Mutating a minibinder against a rhodanese domain-containing protein

The target was a rhodanese domain-containing protein from Actinomycetes.

Target sequence, possibly a single domain: MPDIASVVAQARAGIVRVTADELAARLAAGAWVIDIRPVDRREAAGHIPGAVVVDRLVLEWRLDPTSAHRMRPGPALTDEVYVVCNEGYSSSLAARDLSALGFTRAGDLIDGFDGWRGAGLPVVAEPTRYVR

Starting binder sequence: GDEEEDEAKKAEIKKLFKKAQVLEKKAEKKLGKKFKELREIFERLKKRVEAAMEDKDADLARTITNLKMMIMLLRAALQ

The two are predicted to dock like this:
Amino acid sequence: MPDIASVVAQARAGIVRVTADELAARLAAGAWVIDIRPVDRREAAGHIPGAVVVDRLVLEWRLDPTSAHRMRPGPALTDEVYVVCNEGYSSSLAARDLSALGFTRAGDLIDGFDGWRGAGLPVVAEPTRYVR
Amino acid sequence: GDEEEDEAKKAEIKKLFKKAQVLEKKAEKKLGKKFKELREIFERLKKRVEAAMEDKDADLARTITNLKMMIMLLRAALQ
């Protein structure tokens, strides 16, 4: 019988998972960081510098390079793309869905935004980019 | 942005890249072979910066953020 814990574990087996320190290095090297947190969480806690905010409900349409609704500029299917939620659970499901869409280097941040903040990495009040 | 906003961002990129280059040289001298991973990251960023300066569709704000993050990593390595 599937349950949410087993679904998350299975999703994690098929994606790249990075620590906050690893993500900072990959962001410096040009990786995409996609923040799917809802607005109330982002306003309360702040943002990862350089992260692109995309609502989870439209994530696939904004990232698919062939979609009429794609974000521009946006990641190529071969780019590293890391999804960030608050605690690192829903982001694993989102990254799995991006991997199924053809993103060969899709992954997420271990412990989510909480992990980034806990590592003492920079946080900015305003999103660097917001994609509607 | 428009042409004026893009030129301001390109000026910022040039400033940040010069700072990153100075720090990269110091880190390479201090760390020697232990600098290999950071050197690879820096070289990837350098290529992206060069491409961003030539591509009218480049996301210059993102490039600025990449450079600021690189500077942070290099400063940490020099502590």

All structures and outcomes here were computed predictions about the interface, and none was measured.

1. We began with Glu24Asn in the binder's first helix, and predicted affinity went up. Neither the glutamate nor the shorter, neutral asparagine kept in contact with the target. The binder's Ile41 gained a contact with target Ala28, but nothing clearly connected that to the mutation. This variant became the incumbent, the design to build on and beat.

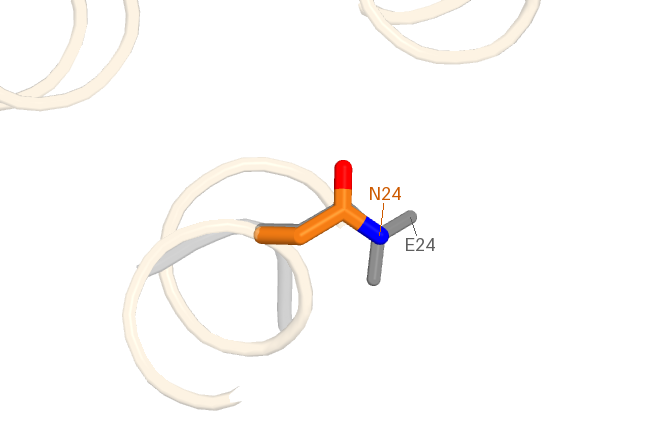
Glu24Asn is shown with the old side chain gray and the new one orange; target residues, blue in close-ups, are too distant to appear here. These views use one predicted model apiece and draw its polar contacts as dashes; the text follows the consensus of the predictions, so the two can differ.

2. With Ala61Tyr/Asn66Ile/Leu73Ile in the third helix, predicted binding fell sharply, and no reliable bound arrangement emerged. In the incumbent, Ala61 had grazed target Thr128, Asn66 had hydrogen-bonded to the backbone of target Leu27, and Leu73 had rested on target Ala25. An isoleucine side chain cannot make that hydrogen bond, and tyrosine may have been too bulky, but the effects could not be separated.

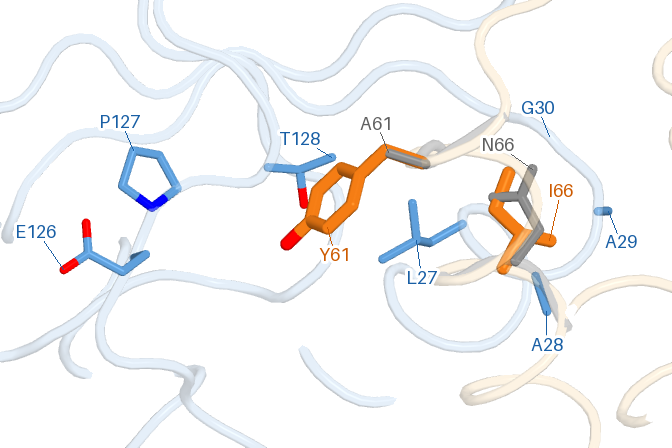
Asn66Ile and Ala61Tyr are overlaid on the incumbent's pose, near target Leu27, Ala28 and Thr128.

3. Against the incumbent, Asn66Asp/Met69Arg/Met72His was predicted to be much weaker, and it could not be placed convincingly on the target. Binder Met69 had lain against target Ala24, Leu27, Ala28 and Trp116, and Met72 against target Leu121 and Pro122. Charged or polar groups probably suited this hydrophobic surface poorly. Aspartate also lacks the amide with which Asn66 could donate its hydrogen bond. The incumbent stayed.

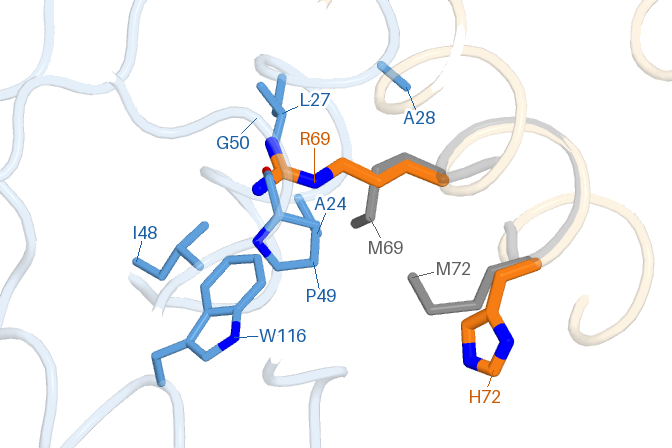
Met69Arg and Met72His are overlaid on the incumbent's pose, with target Ala24, Leu27, Ala28 and Trp116.

4. For Arg62Gln/Thr65Val/Met69Phe, the computation gave much tighter binding. In the binder's third helix, Phe69 kept the methionine's partners and also reached target Pro49 and Pro122. Val65 sat on target Pro49 and Gly50 as threonine had, with a methyl replacing the hydroxyl. Arg62 had touched target Trp32 and hydrogen-bonded to the Gly30 backbone, whereas Gln62 leaned on target Gly50. A better nonpolar match plausibly helped, though no single mutation could be credited. All three were carried forward.

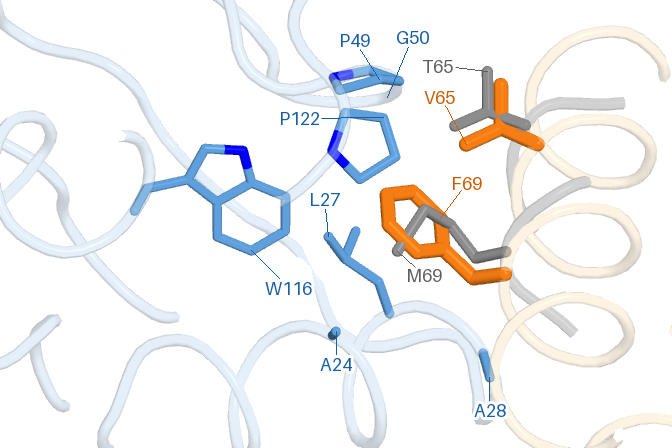
Met69Phe and Thr65Val appear with target Leu27, Ala28, Pro49, Gly50, Trp116 and Pro122.

5. Predicted affinity for the Phe69Met/Leu73Arg variant dropped steeply, leaving no trustworthy model of the complex. The binder gave up its broadly contacting aromatic ring, and a charge replaced the leucine on target Ala25. Methionine at 69 had supported a modelled complex earlier, which cast suspicion on the arginine without isolating it. Neither mutation was kept.

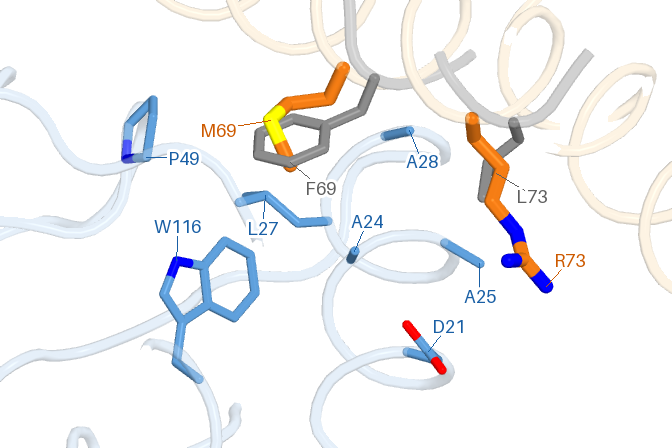
Phe69Met and Leu73Arg appear with target Asp21, Ala24, Ala25, Leu27 and Trp116.

6. When Asp2Ser/Lys68Gln was made, modelled binding improved. Binder position 2 lay in the loop at the start of the chain and position 68 in the third helix. Neither engaged the target consistently before or after losing its charge, so the contacts did not explain the gain. The pair joined the incumbent.

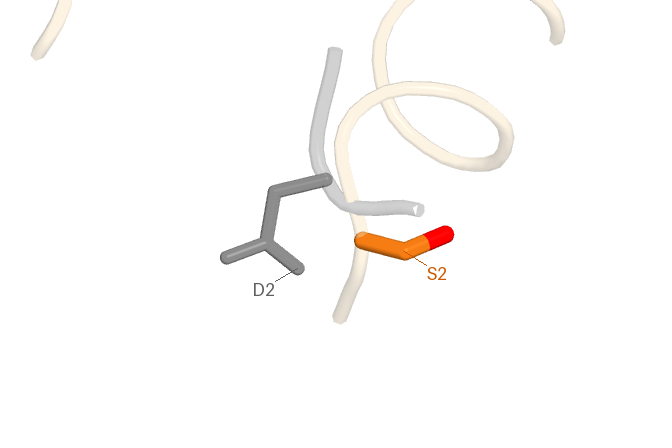
Asp2Ser is shown, with no target residue near enough to draw.

7. Compared with the incumbent, Val65Ala/Asn66Ser came out far weaker in the prediction. Binder Ser66 preserved the hydrogen bond to the backbone of target Leu27 and touched target Ala28. However, Ala65 only brushed target Pro49 and Gly50, and binder Gln62 lost its contact with that glycine. The thinner packing seemed the likelier cause, and a new salt bridge from binder Asp59 to target Arg129 did not compensate. The variant was dropped.

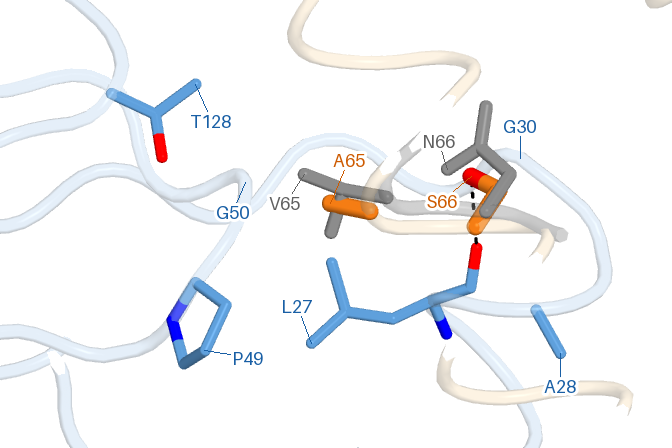
Asn66Ser and Val65Ala appear with target Leu27, Ala28, Pro49 and Gly50.

8. Computed binding for Arg48Lys, in the second helix, was much weaker. Like the arginine, the lysine lay against target Gly30, and it added a hydrogen bond to that residue's backbone. Binder Asp59 again gained a salt bridge with target Arg129. These apparently favorable contacts offered no explanation for the loss, and the incumbent stood.

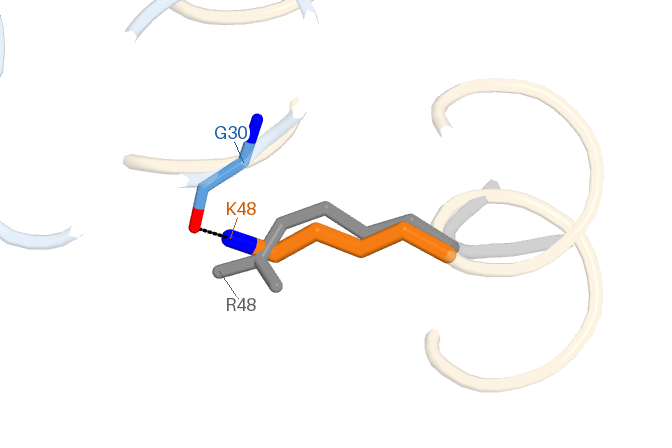
Arg48Lys appears beside target Gly30.

9. Predicted affinity for Arg48Lys/Thr63Arg/Ala76Lys rose. Binder Lys48 now rested on target Ala29 and Gly30. In the third helix, position 63 made no lasting contact as either residue, while Lys76 just reached target Asp21, which alanine had not, perhaps adding some charge attraction. Since Arg48Lys alone had done badly, one or both of its companions apparently made the difference. All three entered the incumbent.

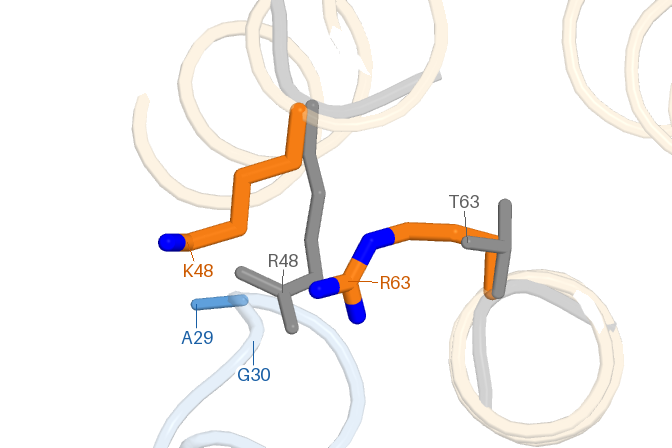
Arg48Lys and Thr63Arg appear with target Ala29 and Gly30.

10. With Lys34Asp in the second helix, expected binding went down a long way, and the binder's placement became uncertain. Lys34 had held no regular contact with the target, so no lost interaction accounted for this. Reversing the charge, or introducing a residue as poor at forming helices as aspartate, may have disturbed the binder itself. The lysine stayed.

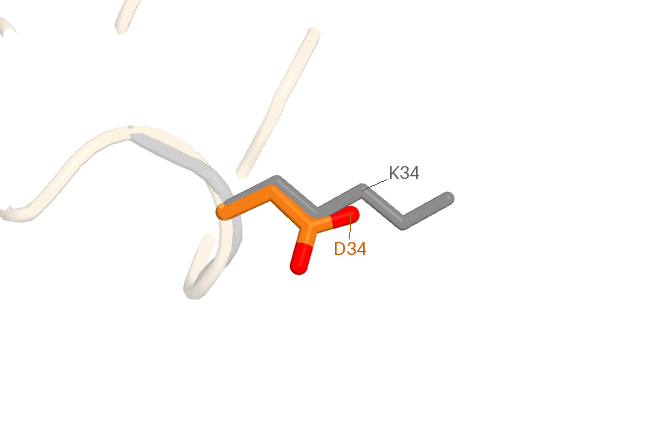
Lys34Asp is overlaid on the incumbent's pose, with no target residue within drawing distance.

11. Set against the incumbent, Ala11Lys/Lys56Pro was predicted to be weaker. Binder position 11, in the first helix, and position 56, in the loop before the third, had no persistent target contacts in either design. Proline restricts the backbone and might have altered that loop, but the interface gave no answer. Both mutations were discarded.

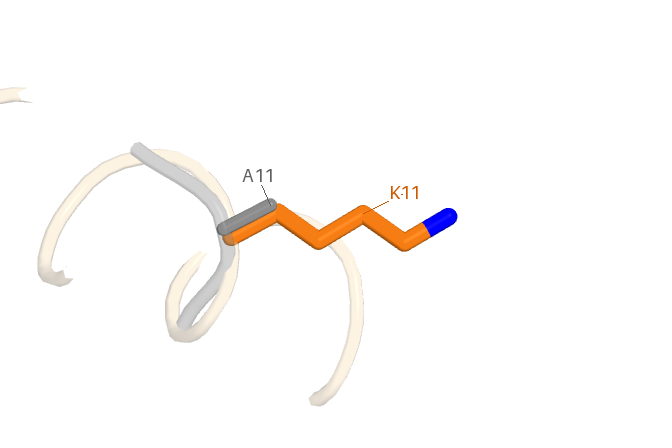
Ala11Lys is shown without target residues, none being close by.

12. The computation for Met53Leu gave far weaker binding, with no dependable bound structure. Met53, in the binder's second helix, had not been a steady partner of any target residue, so the contacts left this unexplained. Branched leucine may have fitted the binder's own fold less well than flexible methionine. The incumbent was unchanged.

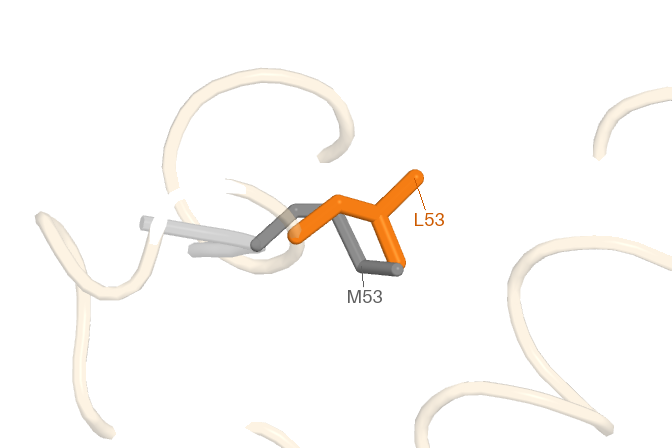
Met53Leu is overlaid on the incumbent's pose, too far from the target for its residues to be drawn.

13. Predicted affinity for Val65Arg/Leu73Phe fell heavily, and again no credible complex emerged. Binder Val65 had fitted against target Pro49 and Gly50, and Leu73 against target Ala25. A long, charged side chain and a rigid ring could each have crowded these close contacts, although this step could not tell which mattered. Neither was retained.

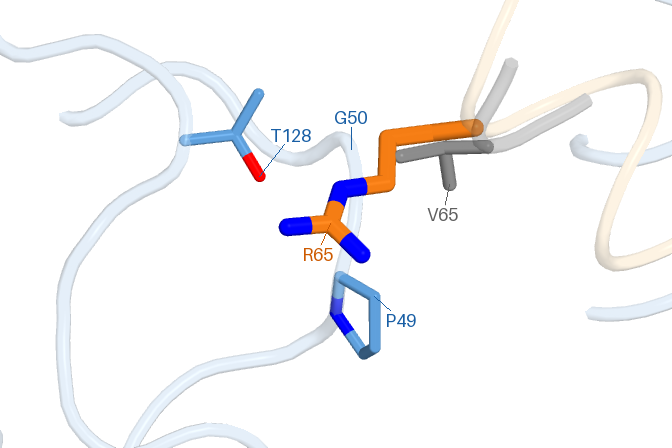
Val65Arg appears with target Pro49, Gly50 and Thr128.

14. When the binder carried Asp57Asn/Lys76His, modelled binding declined greatly. Its loop residue 57 skimmed target Pro73 both before and after, while His76 lost the lysine's light touch on target Asp21. That was consistent with a useful positive charge at 76, but so faint a contact hardly explained so large a loss, and position 57 had lost a charge too. The incumbent remained.

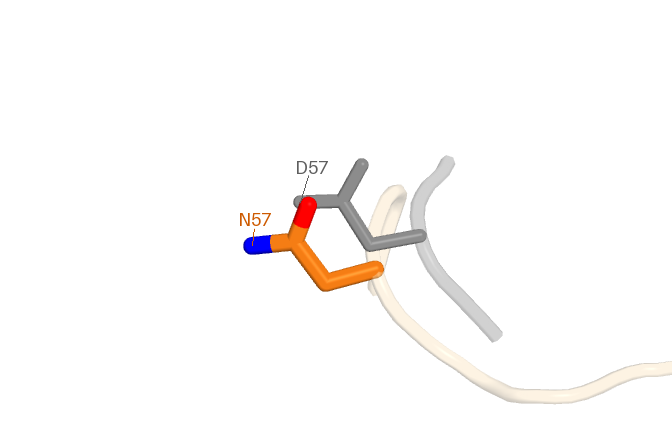
Asp57Asn is shown, with no target residue close enough to include.

15. Next to the incumbent, Met72Lys was weaker by prediction. This third-helix methionine had covered target Leu121 and Pro122, whereas lysine reached only the proline. As a single mutation, it suggested fairly directly that this hydrophobic target loop preferred an uncharged, nonpolar partner. Methionine was kept.

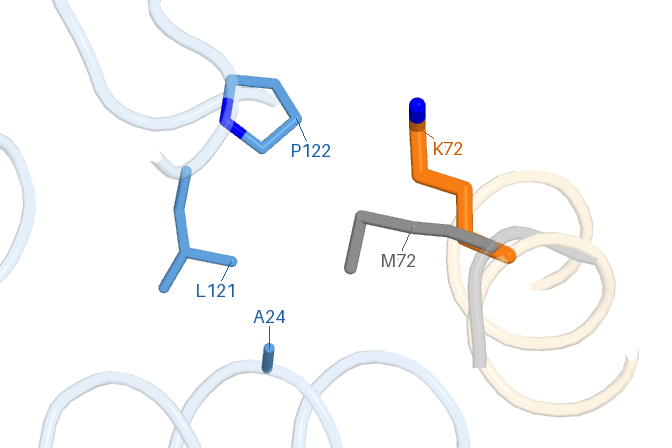
Met72Lys appears with target Ala24, Leu121 and Pro122.

16. For Ile41Gly/Phe69Leu, computed binding was tighter. In the binder's second helix, Ile41 had pressed on target Ala28 and Ala29; glycine scarcely reached the latter, and binder Leu45 now settled against it. Of the phenylalanine's target partners, Leu69 kept only Leu27 and Ala28, and binder Met72 lost target Leu121. Binder Arg44 lost its salt bridge with target Glu80 but also its closeness to the like-charged target Arg26. Relief of that repulsion or a reseating of the helices may have helped, but the contacts did not settle the matter. Both mutations were carried forward.

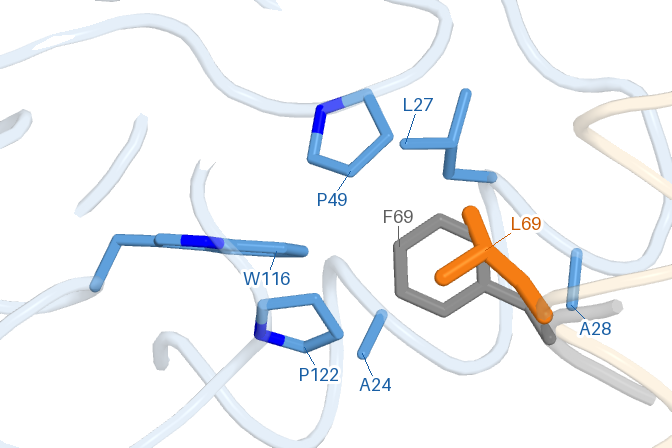
Phe69Leu appears with target Ala24, Leu27, Ala28, Pro49, Trp116 and Pro122.

Step 16 gave the best design overall, with a confidently modelled interface and far better predicted binding than the start.

Final binder sequence: GSEEEDEAKKAEIKKLFKKAQVLNKKAEKKLGKKFKELREGFERLKKKVEAAMEDKDADLAQRIVNLQLMIMLLRKALQ

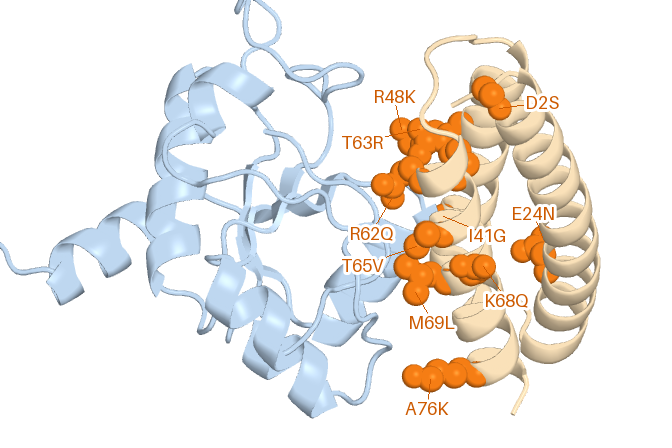
The whole final complex shows the target in pale blue and the binder in pale orange, with orange spheres for side chains that differ from the start.

So what did this target want? The predictions favored a largely nonpolar face on the binder's third helix, laid against an alanine-rich target helix and neighboring loops. Val65 covered target Pro49 and Gly50, Leu69 met target Leu27 and Ala28, and Met70, Met72 and Leu73 met target Ala28, Pro122 and Ala25, respectively. Position 69 accepted several hydrophobic side chains, and the best design did not use the largest. From the second helix, Leu45 and Lys48 rested on target Ala29 and Gly30, though that lysine was favored only alongside other mutations.

Polar side chains in the favored design had definite partners. The binder's amides Gln62 and Asn66 hydrogen-bonded to the target backbone at Gly50 and Leu27, and its acidic Asp59 paired with target Arg129.

The predictions argued against lysine at binder position 72 and, from combined mutations only, against arginine at 65, 69 or 73, shrinking Val65, or replacing Asn66 or Leu73. They also favored keeping the binder's Lys34 and Met53, although neither held a contact with the target.